A phenylalanine in a loop of SecB, the bacterial protein-export chaperone, lay between a strand and a helix at the site studied here. The binder was a 63-residue minibinder.

Target sequence: MSIEQQDSPIFSIQKIYIKDISFENPNAPEIFTSAASQPKIEMNLGVTNRQLDEENWEVALKISVLARESESERVLFEIEVEQAGIFYIKNIPVEHIAPVLAVECPAIIFPYTRQIVSQLTVDGGFMPLLLEPFSFGAAYENSLKQQQAQQPLN

Starting binder: RRTRRDLLRALLAGEYDEAARIRQELEDAGVDPNVELSIELEIEVDEDGNITVTLEINIIFQQ

Structure prediction before any mutation:
Amino acid sequence: MSIEQQDSPIFSIQKIYIKDISFENPNAPEIFTSAASQPKIEMNLGVTNRQLDEENWEVALKISVLARESESERVLFEIEVEQAGIFYIKNIPVEHIAPVLAVECPAIIFPYTRQIVSQLTVDGGFMPLLLEPFSFGAAYENSLKQQQAQQPLN
Amino acid sequence: RRTRRDLLRALLAGEYDEAARIRQELEDAGVDPNVELSIELEIEVDEDGNITVTLEINIIFQQ
């Protein structure tokens, strides 16, 4: 026994673009005399969305990176990038919209942002910062499990 | 032999059981893991059925 939907799901990328980009190198040129060391990295990723019309959504990925020398705490660089896409979404069950916005869309955007971050570090005179692959799917599912486990009186 | 980078990679890949094992191995070896990950998800559905999703991920690491 099977259930068949008459209309095929549609998901397409309309546009990918930078909304905001900043790079700060506040201790140049003195920072370049430091011995090569492994920096301490603080990174924040934020995913948000906004529905533009019935089928079109903007999904934004904001990445912030702060790199410091591990011993002195001097700032090596600071990066902020907000990268977004417009996605056309049609004939997708309502219960699947949240994971599309939180997983599929940011996974499509992330490689563009990774390249920008890498290029900014190189242009800043540092070794390239290559962001490791990130699983938005695993992050999404783990967050749902944590929210369910924290429900009172269960 | 497990490293801080192994821990970071497992966390970013969402291999949380493996990450917990690596963290324990580092601590047992007297190595400060120096890797932290937190994830916050908020899903809002309003009265009209509009969906807003916010995902926040914070990572601190030292190689």
């Amino acid at each position: 026994m099977s259930i068949e939907q008459q209309d095929s799901p549609i998901f397409s990328i309309q546009k990918i673009y930078i909304k905001d980009i900043s790079f700060e190198n506040p201790n140049a040129p003195e920072i370049f005399t430091s011995a090569a060391s492994q920096p301490k990295i603080e990174m924040n990723l934020g995913v948000t969305n906004r529905q533009l019309d019935e089928e079109n959504w903007e999904v934004a990925l904001k990445i912030s990176v702060l790199a410091r020398e591990s011993e002195s705490e001097r700032v090596l660089f600071e990066i902020e990038v907000e990268q977004a896409g417009i996605f056309y979404i049609k004939n997708i069950p309502v219960e699947h919209i949240a994971p599309v916005l939180a997983v599929e869309c940011p996974a499509i955007i992330f490689p563009y942002t990774r390249q920008i971050v890498s290029q900014l570090t190189v242009d800043g005179g540092f070794m390239p910062l290559l962001l490791e692959p990130f699983s938005f799917g695993a992050a999404y599912e783990n967050s749902l499990k944590q929210q369910q486990a924290q429900q009172p009186l269960n | 032999r497990r490293t801080r980078r192994d821990l970071l990679r497992a966390l970013l890949a969402g291999e949380y059981d493996e990450a917990a094992r690596i963290r324990q191995e580092l601590e047992d070896a007297g190595v400060d893991p120096n890797v932290e990950l937190s994830i916050e998800l908020e899903i809002e559905v309003d009265e009209d059925g509009n969906i807003t999703v916010t995902l926040e991920i914070n990572i601190i690491f030292q190689q």

Every structure and effect reported here was computed by a prediction model, not measured.

At the start, the binder's second strand paired backbone to backbone with target I41, M43, L45 and V47. Its first strand lay against the target helix bearing Y140, and its first helix met the loop holding that phenylalanine, F134. Each trial was made from the best design so far, called the parent, and all mutations were in the binder.

Trial 1 was I51->V in the second strand, where the isoleucine touched target I97 and its backbone hydrogen-bonded to target N49. The ranking hardly moved, and the parent stayed. Valine kept both contacts and also met target A98 and L101, so a smaller hydrophobic residue apparently sufficed.

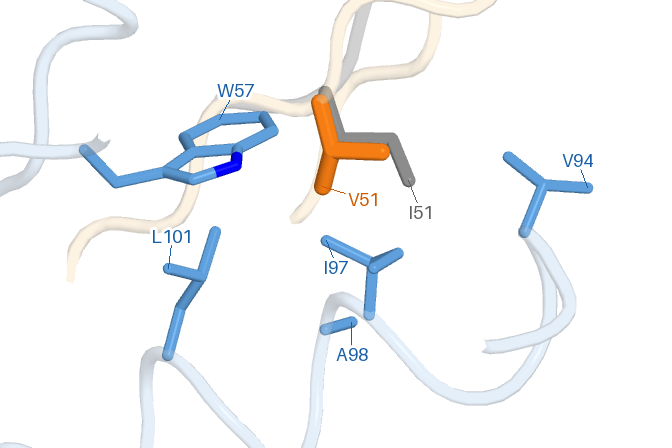
I51->V near target I97, A98 and L101, with the old side chain gray, the new one orange and target residues blue. These views use one predicted model apiece and draw its polar contacts as dashes; the text follows the consensus of the predictions, so the two can differ.

Trial 2 combined I51->A + E56->K + I57->L along the same strand. I51 rested on target I97, E56 grazed target L45 and G46, and I57 lay against target L45 and F134. The predicted effect was negative, and the set was dropped. L57 held the old contacts and K56 remained peripheral, but A51 only brushed its target neighbors. Lost hydrophobic packing at 51 was a plausible cause, though no mutation was isolated.

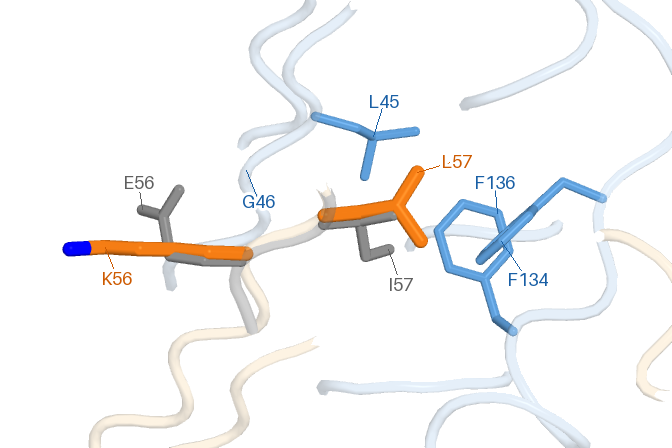
I57->L and E56->K with target L45, G46, F134 and F136.

Trial 3 made L12->I + F61->Y + Q63->L. In the first helix, L12 contacted target E132 and F134 and shared a backbone hydrogen bond with S135. F61, in the second strand, paired with target I41, and Q63 at the tail touched target Q38. The variant ranked higher and became the parent. I12 and Y61 retained their predecessors' contacts, while L63 only skimmed target Q38 and P39. These contacts did not explain the gain.

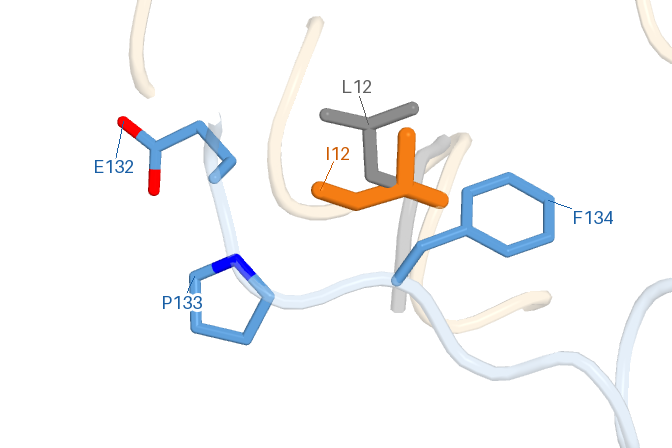
L12->I beside target E132, P133 and F134.

Trial 4 introduced I39->M + L41->I + I57->Y. On the first strand, I39 touched target A139 and L41 lay among target Y140, S143 and L144, while I57 on the second met target L45, F134 and F136. Together the mutations were predicted to impair binding severely, and none was kept. Binder position 41 held its contacts, M39 shifted to target N142, and Y57 traded target F136 for A139. Tyrosine may have been too bulky and polar for that hydrophobic spot, but the other two mutations could have contributed.

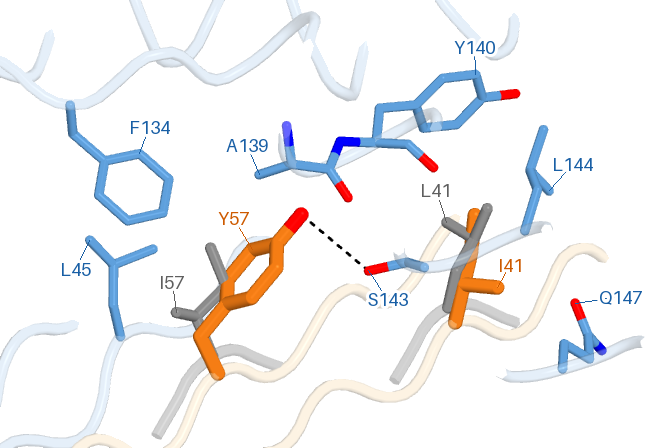
I57->Y and L41->I among target L45, F134, A139, Y140, S143 and L144.

Trial 5 was L37->M, at a first-strand position with no consistent target contact. It was computed to be favorable and was carried forward. Methionine just reached target F134. Its longer, flexible side chain may have helped cover the ring, although so light a contact was a thin explanation.

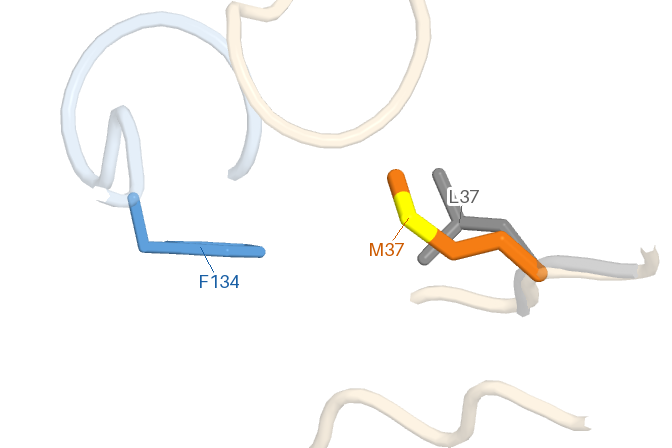
L37->M with target F134.

Trial 6 tested L55->K in the middle of the second strand, where leucine both paired with the backbone of target V47 and leaned on that residue. The variant was far less likely to bind, by the model, and was discarded. It could not be placed reliably on the target, so no new contacts could be read. A charge at this hydrophobic position probably disrupted the strand pairing.

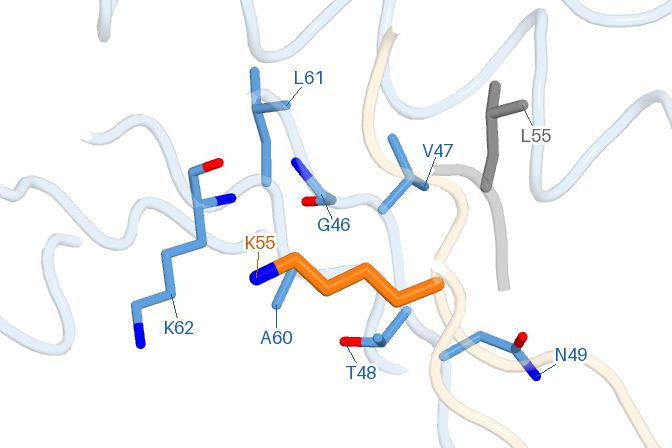
L55->K laid onto the parent's pose, near target V47, T48, N49 and L61.

Trial 7 made Y61->I, replacing a ring that lay against target I41. The variant ranked lower, so tyrosine stayed. Isoleucine preserved the backbone hydrogen bond but lost the packing on target I41, suggesting that a short, branched side chain could not cover it. Distant contacts also shifted, with binder I12 losing target E132 and S135 and binder Y16 losing target N142.

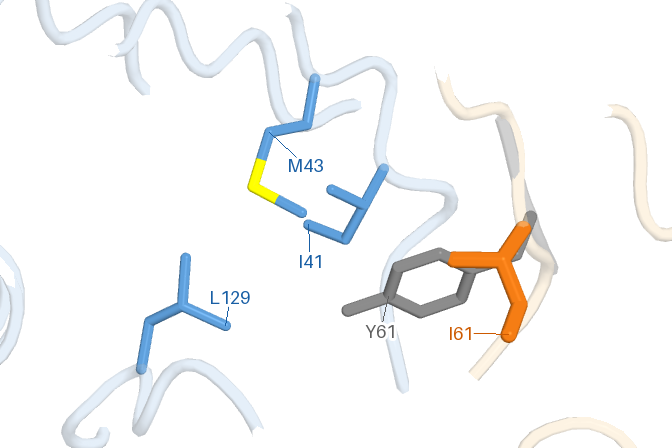
Y61->I near target I41, M43 and L129.

Trial 8 was I12->M, at the helix position touching target E132, F134 and S135. The predicted effect was positive, and this variant became the parent. Methionine kept those contacts and added target M43, while binder L8 and R9 settled against target E132. The longer, unbranched chain seemed to bridge the target's loop and strand, which neither leucine nor isoleucine had done.

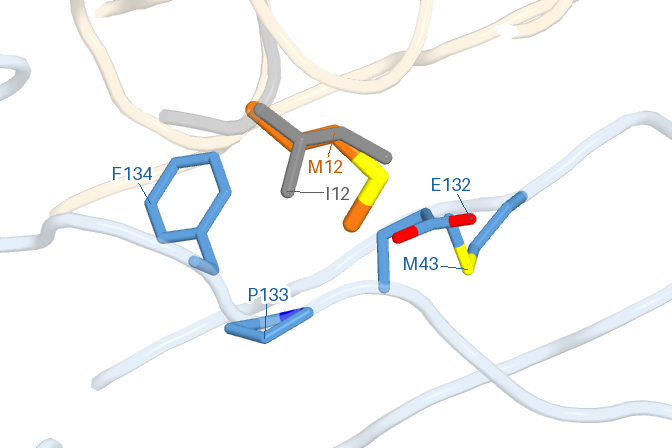
I12->M with target M43, E132, P133 and F134.

Trial 9 tried T54->I, where the second-strand threonine made only glancing contact with target V47 and T48. The predicted effect was neutral, and the parent was retained. Isoleucine sat more firmly on target T48, but added contact with that small polar residue appeared to be worth little.

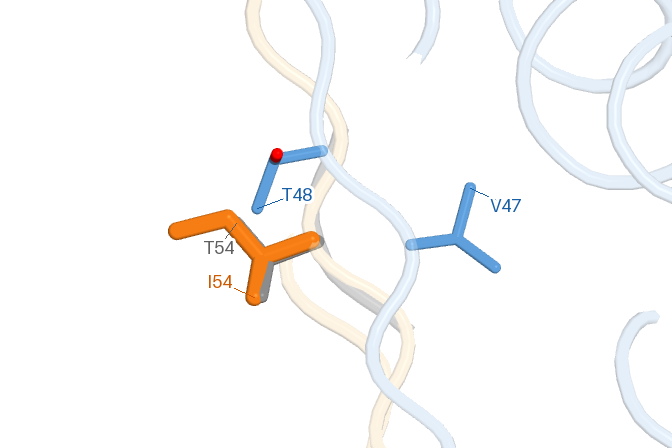
T54->I beside target V47 and T48.

In trial 10, I39->T replaced the first-strand residue resting on target A139. The variant ranked level with the parent and was not adopted. Threonine still met A139, and binder M37 now packed against target F134. A smaller branched side chain seemed adequate here, even with a hydroxyl.

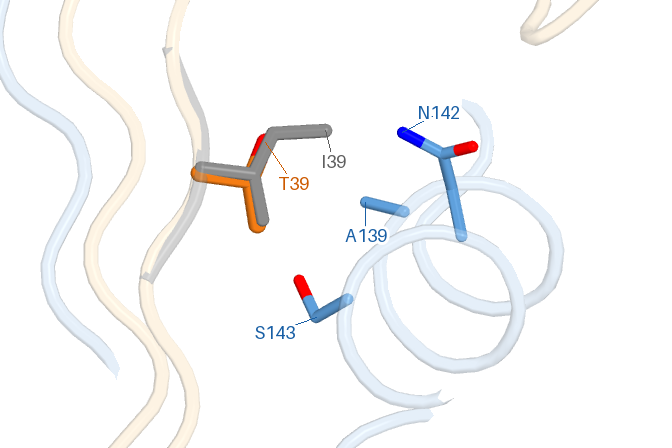
I39->T near target A139, N142 and S143.

Trial 11, Y61->F, removed the hydroxyl from the ring lying on target I41. Predicted binding was essentially unchanged, and Y61 remained. Phenylalanine kept both the packing and the backbone bond. Read with trial 7, this suggested that the ring mattered more than its hydroxyl, and that the gain in trial 3 may have owed little to tyrosine.

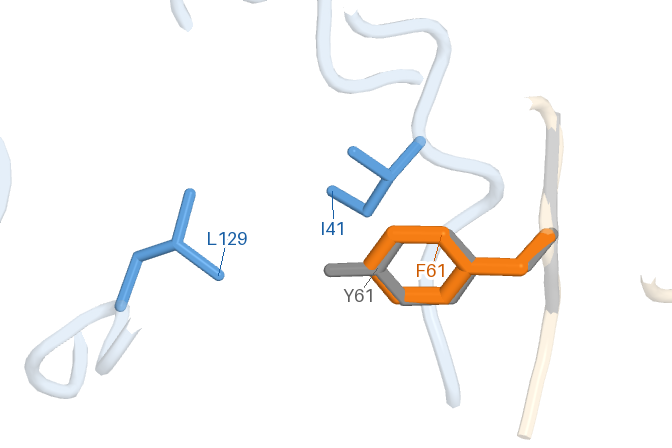
Y61->F with target I41 and L129.

Trial 12 was L8->R in the first helix, where leucine lay against target E132. The mutation was computed to be unfavorable and was dropped. Arginine did form a salt bridge with E132, and at the tail binder L63 gained contacts with target P39 and I41 as Q62 lost target K40. With binder R5 and R9 already nearby, another arginine may have crowded positive charge while giving up nonpolar packing.

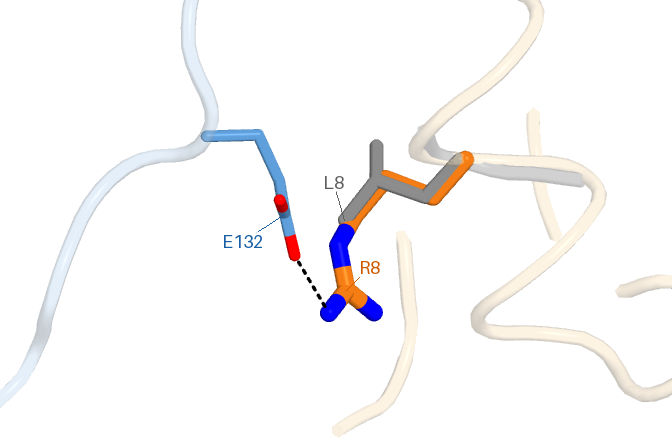
L8->R beside target E132.

Trial 13 made E42->D on the binder's first strand, at a residue lacking any lasting contact with the target. The ranking was about the same, and the parent stood. Aspartate found no partner either, as might be expected when shortening an acidic side chain outside the interface.

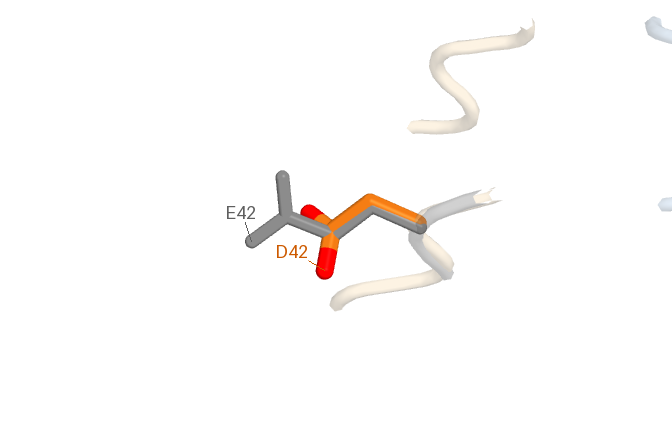
E42->D in the binder, with no target residue close enough to be drawn.

Trial 14 combined M12->L + Y61->M + L63->Q. M12 touched target M43, E132 and F134, Y61 covered target I41, and L63 grazed target Q38. The predicted effect was strongly negative, and the set was rejected. L12 no longer reached target M43, while M61 still contacted I41 and Q63 stayed marginal. Binder L8 also lost target E132, and Y16 lost its hydrogen bond to the backbone of target A139. Losing both the reach at 12 and the ring at 61 fitted earlier trials as an explanation, but their shares could not be separated.

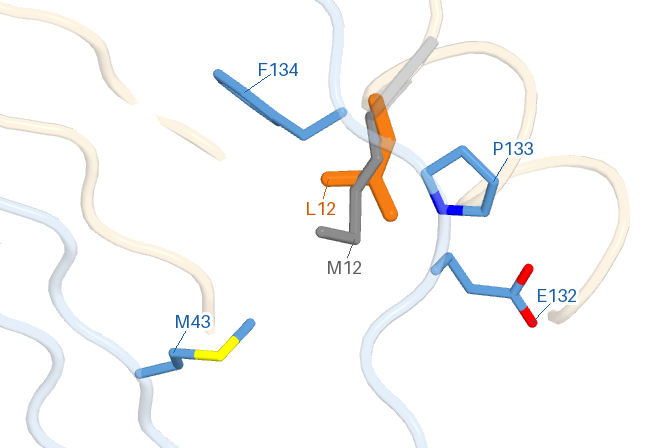
M12->L with target M43, E132, P133 and F134.

Trial 15 tested I57->V, where isoleucine packed against target L45 and F134 and its backbone bonded to target N44 and L45. The model found binding about equally likely, so I57 stayed. Valine kept everything except the bond to N44. The position apparently tolerated a slightly smaller aliphatic residue.

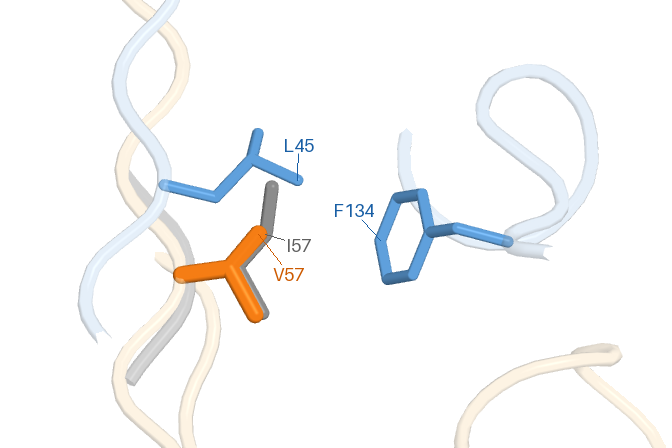
I57->V near target L45 and F134.

Trial 16 was E56->H, at a second-strand glutamate that in this parent hydrogen-bonded to target N44. It was computed to be neutral and was not carried forward. Histidine made the same bond, and binder N58 gained one to target E42, so the negative charge at 56 seemed dispensable.

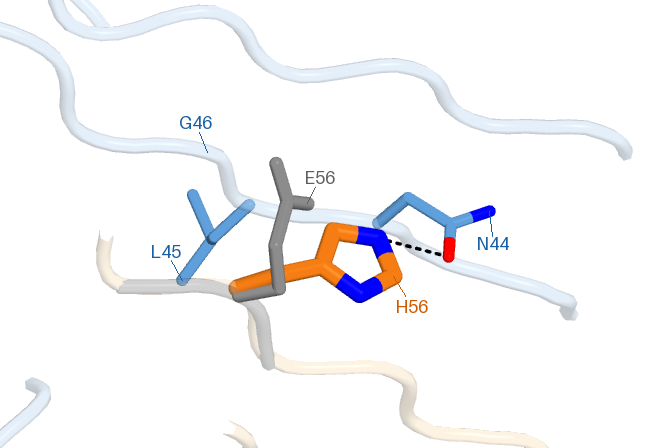
E56->H beside target N44, L45 and G46.

Trial 17 made T54->E, again at the threonine that brushed target V47 and T48. The variant ranked alongside the parent, which was kept. Glutamate lay against T48, and binder E56 added packing on target N44. As with isoleucine here, closer contact brought no predicted benefit, which suggested a permissive position.

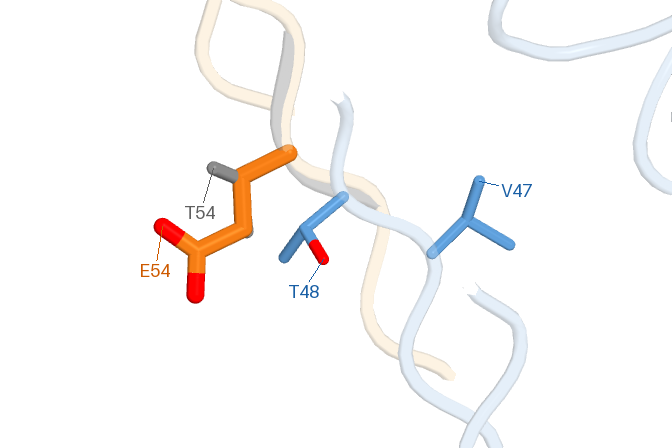
T54->E with target V47 and T48.

The best design overall was the parent established in trial 8, which differed from the start by L12->M + L37->M + F61->Y + Q63->L. It ranked far higher than the starting binder, and its interface was predicted with confidence.

Final binder: RRTRRDLLRALMAGEYDEAARIRQELEDAGVDPNVEMSIELEIEVDEDGNITVTLEINIIYQL

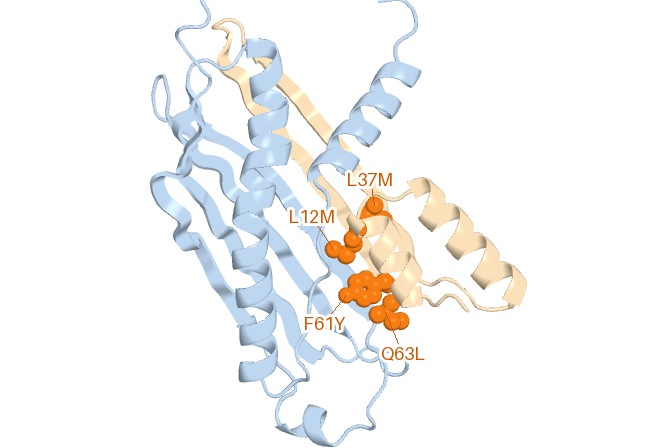
The whole final complex, with the target pale blue, the binder pale orange and the side chains that differ from the start as orange spheres.

Against SecB, the predictions favored a binder strand paired with target I41 through V47, with hydrophobic side chains at alternating positions: leucine at 55, isoleucine or valine at 57, isoleucine at 59 and an aromatic ring at 61. Binder I51 and V53, with L41 and I43 on the neighboring strand, extended that surface onto the target helices, though of these only 51 was varied alone, and it accepted valine. Around target F134, the predictions preferred methionine at binder 12, where it also reached target M43, and at binder 37. Beside target E132, they preferred leucine to another arginine at binder 8. Binder positions 39, 42, 54 and 56 tolerated the single mutations tried.

The clearest things to avoid were lysine at binder 55 and, less severely, isoleucine at 61 or arginine at 8. Alanine at 51, tyrosine at 57 and methionine at 61 were also suspect, but appeared only within combinations computed to be unfavorable.